Engineer: The binder covers a mostly helical surface of Protein S100 from Eupercaria, where hydrophobic side chains and threonines lie among acidic residues.

The target sequence: MSDIVQAMVLLRDTFERYAKRDGDKDTLTKSELTKLFRTEFPGTGHRDEAALDDFFSELDSNGDGVVDFTEFVTLLATLAELYTEY

The starting minibinder, 92 residues long: SRFYALSAALAEPKGLDIIDTLKRLIDIRARILRRVVEDVGEDDDETTKRARKVLKEIKDIDPDDEDTLVEKLEILRRLVVELMRKKRERDN

This is the structural model for those sequences.
Amino acid sequence: MSDIVQAMVLLRDTFERYAKRDGDKDTLTKSELTKLFRTEFPGTGHRDEAALDDFFSELDSNGDGVVDFTEFVTLLATLAELYTEY
Amino acid sequence: SRFYALSAALAEPKGLDIIDTLKRLIDIRARILRRVVEDVGEDDDETTKRARKVLKEIKDIDPDDEDTLVEKLEILRRLVVELMRKKRERDN
Repeated sequence: MSDIVQAMVLLRDTFERYAKRDGDKDTLTKSELTKLFRTEFPGTGHRDEAALDDFFSELDSNGDGVVDFTEFVTLLATLAELYTEY
Repeated sequence: SRFYALSAALAEPKGLDIIDTLKRLIDIRARILRRVVEDVGEDDDETTKRARKVLKEIKDIDPDDEDTLVEKLEILRRLVVELMRKKRERDN
């Protein structure tokens, strides 16, 4: 299995581990997303969590209190692009 | 282009609809970049003014014109990278 395919599987598996709602592994609540970042990105501080709240509010355009895997992956990719270009 | 195509394949594991997925990715990316502009930008800063202008242009573009939207998003990304650099310099 290629490293890229393995990375994709790991991203999906990680997302689903934090999405604990019954019968629906396709979305994260704000608290689940916050817990994911806190656990998977050690060193996440209060400032980082405040920024994450802002991103969650922006992504939750329909106000249902969740973000899906597409939004999660797009957020990660965009943030990585912005912070690693140095 | 390849970023959006790969992201679409990753994000839609069932019933791949590449066109619909691309439209979703464009919208999500624009929202993320807009949030960064508002969090990091400064009203008197020329780069912030340029980024806000591009954001207004994006709102007026036909959602079906993905090529133009992607082009504008790349311009916006470069401006946001510059805003991030200015922010880091201010914080030092």

Analyst: All the structures and binding outcomes here are computed, not measured.

Engineer: Each step mutates the parent sequence, the best binder so far. First is Pro13Tyr in helix 1, where the proline grazes target Arg12. Does it favour binding or disfavour it?

Analyst: Disfavours it heavily, the prediction says. No reliable bound arrangement emerges, and the proline's slight contact doesn't explain why.

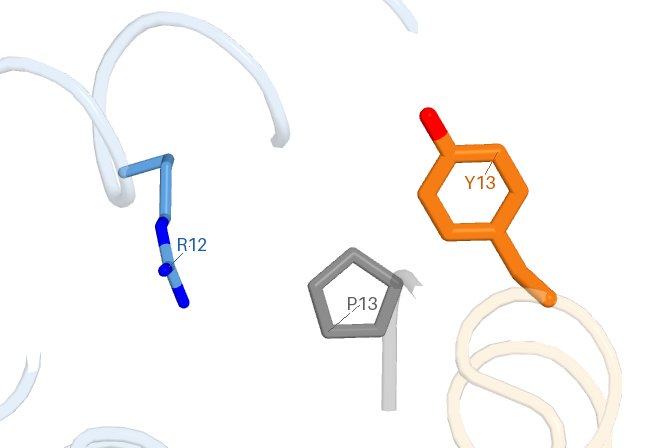
Pro13Tyr laid onto the parent's pose near Arg12, with the old side chain gray, the new one orange and target residues blue. Each close-up shows one of several predicted models, with close polar atoms joined by dashes; the text goes by what most predictions agree on, which may be fewer bonds.

Engineer: Binder Lys14, next door, has no lasting target contact. Gain, loss or no change from Lys14Gln?

Analyst: A large predicted loss. The binder's placement becomes uncertain, for no reason evident in the contacts.

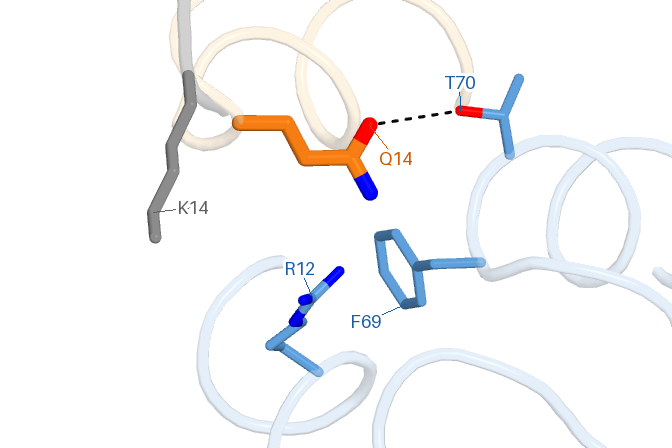
Lys14Gln near target Arg12, Phe69 and Thr70.

Engineer: In binder helix 2, Ile28 rests against target Thr70, Glu71 and Thr74, and Arg31 against target Glu58. What's the verdict on Ile28Thr + Arg31Gln?

Analyst: Unfavourable, with much weaker predicted binding and no dependable pose. A smaller, polar threonine may cover that surface poorly, but either mutation could be responsible.

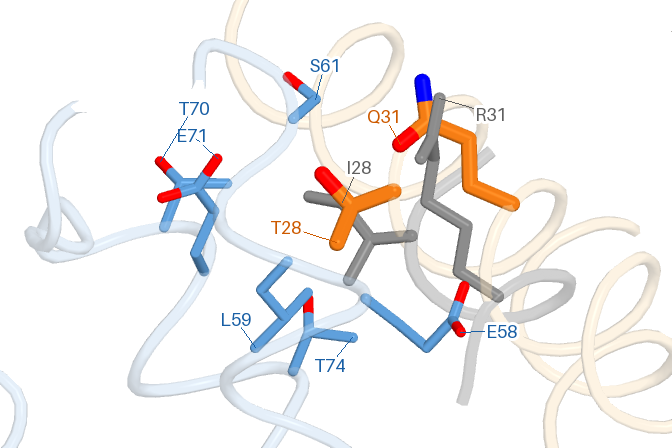
Ile28Thr + Arg31Gln with target Glu58, Thr70, Glu71 and Thr74.

Engineer: Is Arg31Ala + Arg88Ser an upgrade? It trims the arginine lying on target Glu58, and one in binder helix 4 with no consistent partner.

Analyst: No, a predicted downgrade, with the docking unresolved. Losing the Glu58 contact may matter, though this step doesn't isolate it.

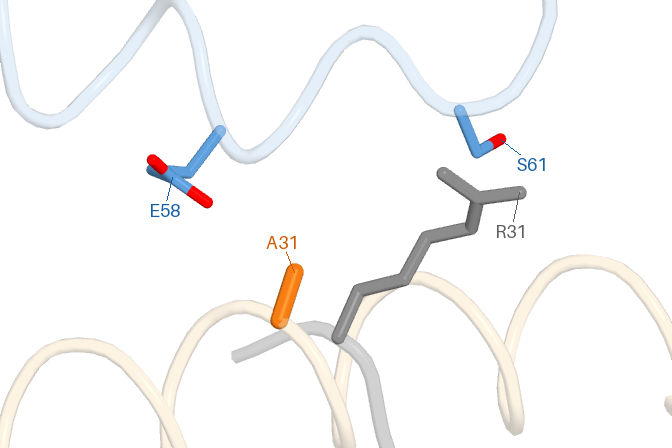
Arg31Ala beside target Glu58 and Ser61.

Engineer: Binder Arg24, in helix 2, forms a salt bridge with target Asp68 and a hydrogen bond to Thr70. Does Arg24His favour binding or disfavour it?

Analyst: It is predicted to disfavour it strongly, leaving no clear binding mode. Histidine is shorter and mostly uncharged, so it probably cannot replace those interactions.

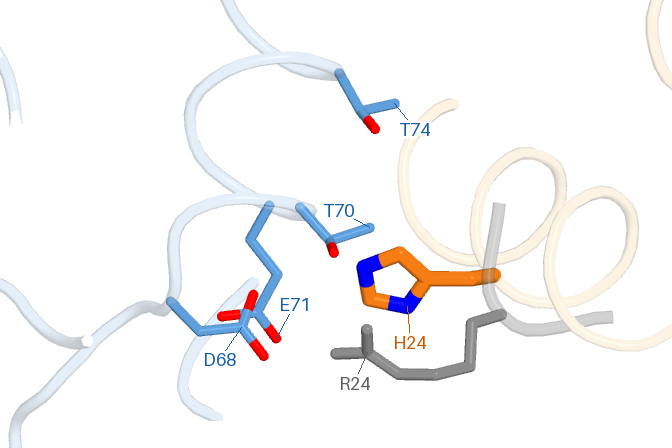
Arg24His laid onto the parent's pose, with target Asp68, Thr70, Glu71 and Thr74.

Engineer: Arg24Lys + Ile28Leu changes that same arginine and the isoleucine over target Thr70, Glu71 and Thr74. Gain, loss or no change?

Analyst: A computed loss, without a trustworthy pose. Charge and hydrophobicity are preserved, which suggests that side-chain shape or hydrogen-bond geometry matters at one or both positions.

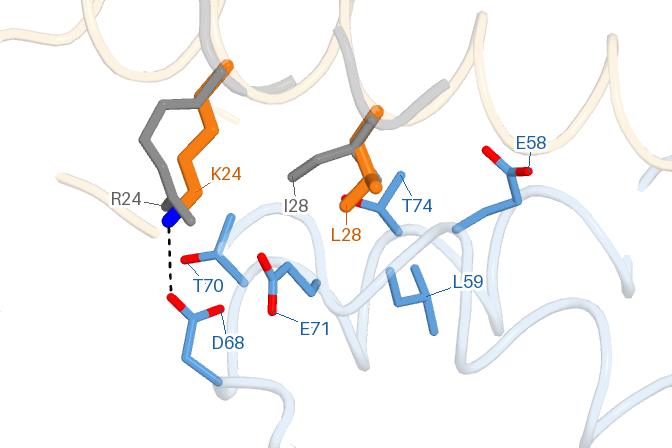
Arg24Lys + Ile28Leu with target Asp68, Thr70, Glu71 and Thr74.

Engineer: Binder Ile32, in helix 2, nestles among target Phe55, Leu59, Thr74, Leu75 and Thr78. What's the verdict on Ile32Lys?

Analyst: Unfavourable, with far weaker binding expected. The variant finds no convincing placement, probably because burying a charge in this largely nonpolar pocket strips away its water without supplying a partner.

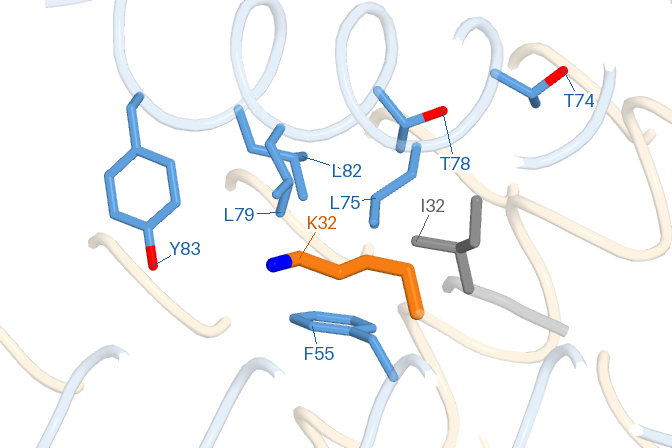
Ile32Lys laid onto the parent's pose, among target Phe55, Thr74, Leu75 and Thr78.

Engineer: Ala11, in binder helix 1, touches target Thr70, while Asp39, in binder helix 2, sits near the like charge of target Asp54. Is Ala11Ser + Asp39Asn an upgrade?

Analyst: No, a steep predicted downgrade, with no settled pose. Removing a repulsion ought to help, so the serine's polarity may be costly, or asparagine may suit its site poorly. The pair leaves that open.

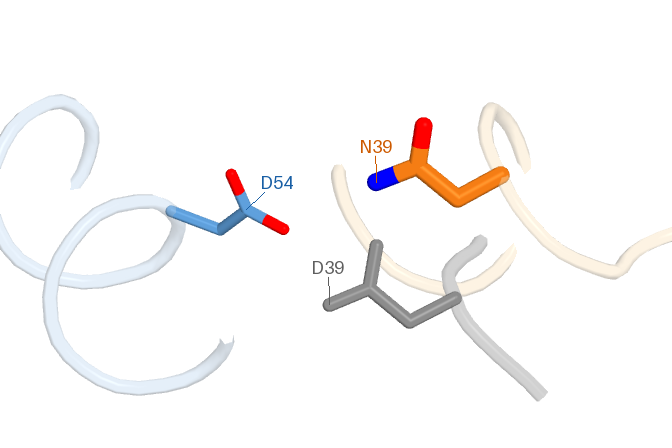
Asp39Asn beside target Asp54.

Engineer: The parent sequence is still the starting one. Its Arg2, early in helix 1, has no regular contact with the target. Does Arg2Ile favour binding or disfavour it?

Analyst: Favours it, in the prediction, and this becomes the parent sequence. The isoleucine only brushes target Glu81, but binder Leu6 now meets target Val73, and binder Leu10 meets target Phe69. The benefit may be indirect, through how helix 1 settles.

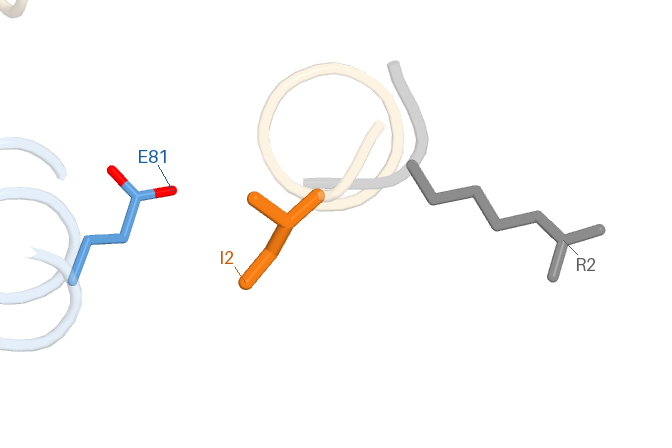
Arg2Ile near target Glu81, with the previous binder laid onto the new pose.

Engineer: In this parent sequence, Lys14 lies near the positive target Arg12 and forms a salt bridge with target Asp26. Binder Asp39 still faces target Asp54. Gain, loss or no change from Lys14Gln + Asp39Met?

Analyst: A large predicted gain, and both are carried forward. Met39 lies against target Ala51 and Phe55, while Gln14 skims target Arg12, Phe69 and Thr70. In binder helix 4, Met84 reaches target Tyr86, and Arg85 and Arg88 hydrogen-bond to the target backbone at Glu85 and Tyr86, respectively.

Trading repulsion for hydrophobic packing is a plausible reason. Lys14Gln alone fares badly in the starting sequence, which hints at the methionine, but the background differs, so neither gets sole credit.

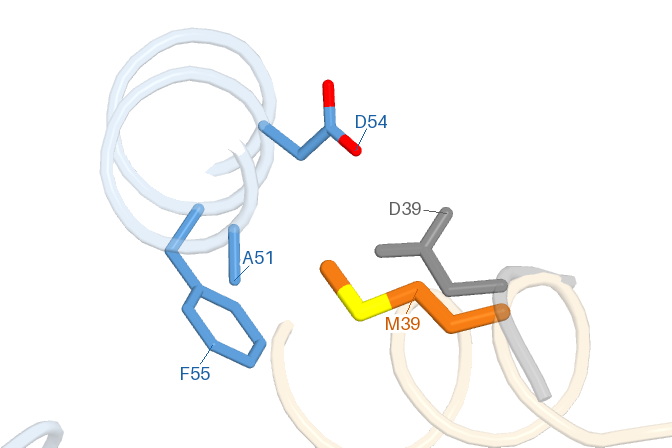
Asp39Met with target Ala51, Asp54 and Phe55.

Engineer: Back in binder helix 1, Leu6 now only grazes target Val73 and Ala77, and Pro13 holds no stable contact. What's the verdict on Leu6Phe + Pro13Tyr?

Analyst: Favourable: predicted binding improves, and both join the parent sequence. Phe6 covers target Val73, Thr74 and Ala77, and Tyr13 lies across target Met8, Val9, Arg12 and Phe69. Binder Gln14 gains a hydrogen bond to target Thr70, while binder Leu10 lets go of target Val73.

The aromatic rings probably fill space the smaller residues leave open. Since Pro13Tyr alone is strongly disfavoured in the starting sequence, any value it has seems to depend on the other mutations.

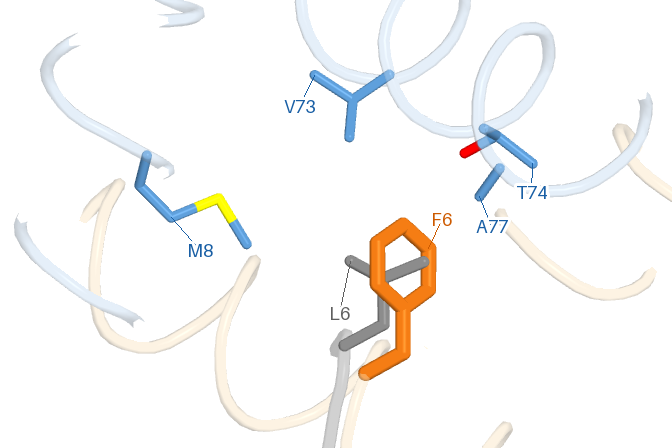
Leu6Phe with target Met8, Val73, Thr74 and Ala77.

Engineer: Is Phe6Met + Met84Val an upgrade? It replaces the ring on target Val73, Thr74 and Ala77, and the helix 4 methionine on target Leu82, Tyr83 and Tyr86.

Analyst: No, a modelled downgrade. Of those target partners, Met6 keeps only Ala77 and Val84 only Tyr83. Other packing rearranges, and binder Arg85 loses its hydrogen bond to the target backbone. Reduced coverage at either site could explain it.

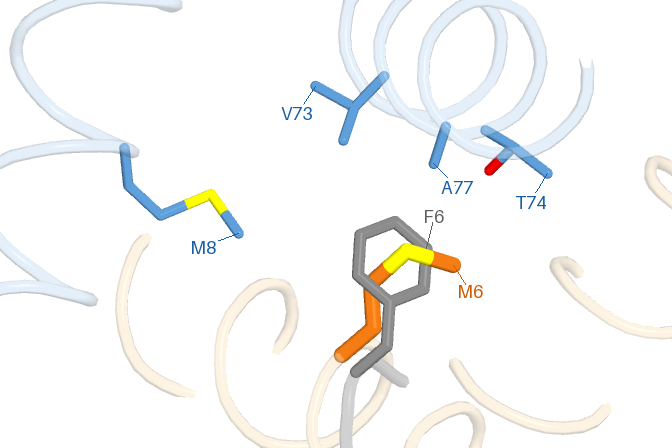
Phe6Met with target Met8, Val73, Thr74 and Ala77.

Engineer: Binder Arg29, in helix 2, hydrogen-bonds to target Thr78 and pairs with the charge of Glu81. Does Arg29Phe favour binding or disfavour it?

Analyst: Disfavours it sharply, as computed, and the complex is poorly defined. Phenylalanine offers neither a charge nor a hydrogen-bond donor, which is the likely problem.

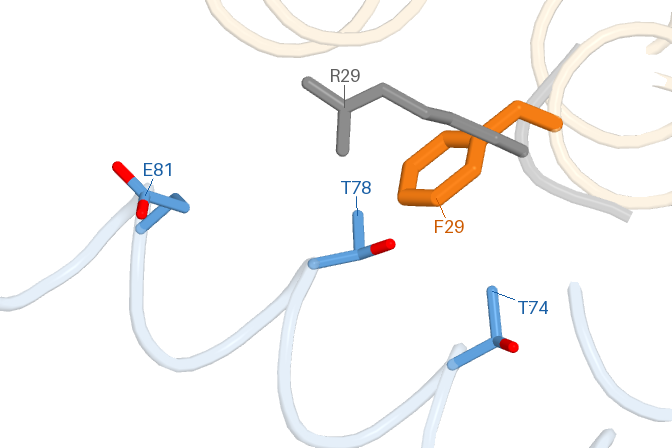
Arg29Phe with target Thr74, Thr78 and Glu81.

Engineer: Phe6Leu + Arg29Val removes that same partner of target Thr78 and Glu81, along with the ring over target Val73, Thr74 and Ala77. Gain, loss or no change?

Analyst: A predicted loss, and the binder shifts. Leu6 touches target Met8 and Val73, while Val29 scarcely reaches target Thr74 and Thr78. New contacts appear, including binder Phe3 on target Ala77, but binder Tyr13 leaves target Met8 and Val9. The missing salt bridge and the missing ring may both contribute.

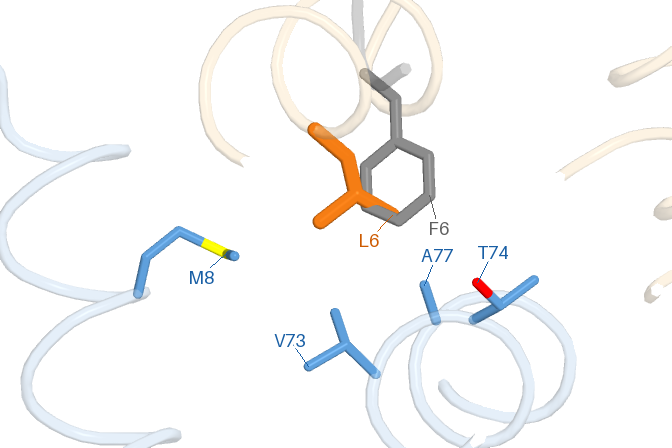
Phe6Leu with target Met8, Val73, Thr74 and Ala77.

Engineer: Binder Ile32 still occupies the pocket lined by target Phe55, Leu59 and Leu75. What's the verdict on Ile32Val?

Analyst: Unfavourable, with much weaker predicted binding and no firm placement. Valine is just one carbon smaller, so the pocket apparently needs filling closely.

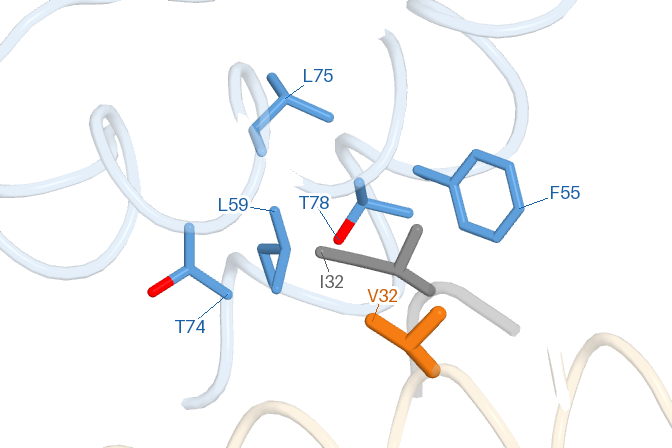
Ile32Val among target Phe55, Leu59, Thr74, Leu75 and Thr78.

Engineer: Is Ile32Tyr, in that same pocket, an upgrade?

Analyst: No, a severe predicted downgrade, with no credible docking. Tyrosine is probably too bulky, and its hydroxyl may be costly to bury.

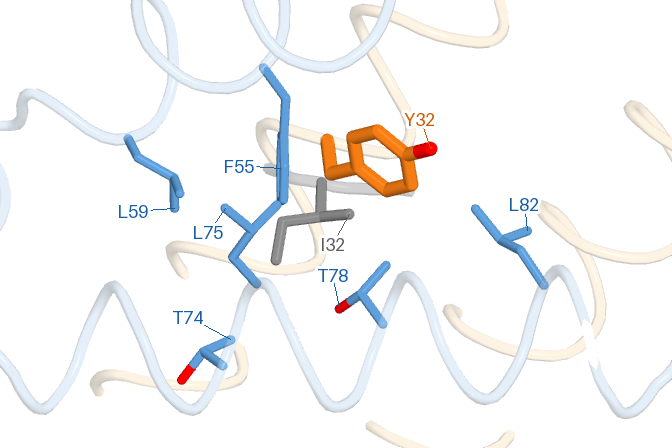
Ile32Tyr among target Phe55, Leu59, Leu75, Thr78 and Leu82.

Engineer: Which variant ranks highest overall?

Analyst: The one carrying Arg2Ile + Leu6Phe + Pro13Tyr + Lys14Gln + Asp39Met. It is predicted to bind far better than the start, with a confidently modelled interface.

Its sequence: SIFYAFSAALAEYQGLDIIDTLKRLIDIRARILRRVVEMVGEDDDETTKRARKVLKEIKDIDPDDEDTLVEKLEILRRLVVELMRKKRERDN

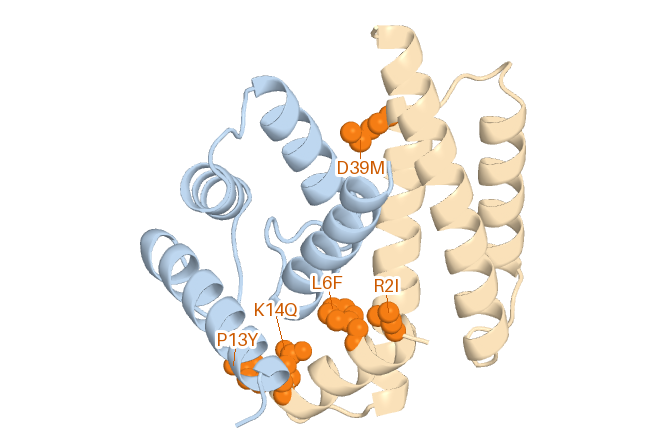
The whole final complex, with the target pale blue, the binder pale orange and side chains that differ from the start as orange spheres.

Engineer: What does this target want from a binder?

Analyst: The predictions favour a closely fitted hydrophobic centre on binder helix 2, with isoleucine at position 32 in the target's Phe55, Leu59 and Leu75 pocket. Around it, they favour arginines at binder positions 24 and 29, pairing with target Asp68 and Glu81. Binder Ile28 and Arg31 look worth keeping, though they change only in paired mutations.

Further out, also on paired evidence, they favour aromatic rings at binder positions 6 and 13, glutamine at 14, and methionines at 39 and 84, reaching target Phe55 and Tyr86 respectively. Isoleucine at binder position 2 seems to help indirectly.

They argue against a charged, smaller or bulkier residue in the central pocket, and against giving up the flanking salt bridges. Binder Tyr13 and Gln14 are favoured only in combination with other mutations, so neither should be assumed to help alone.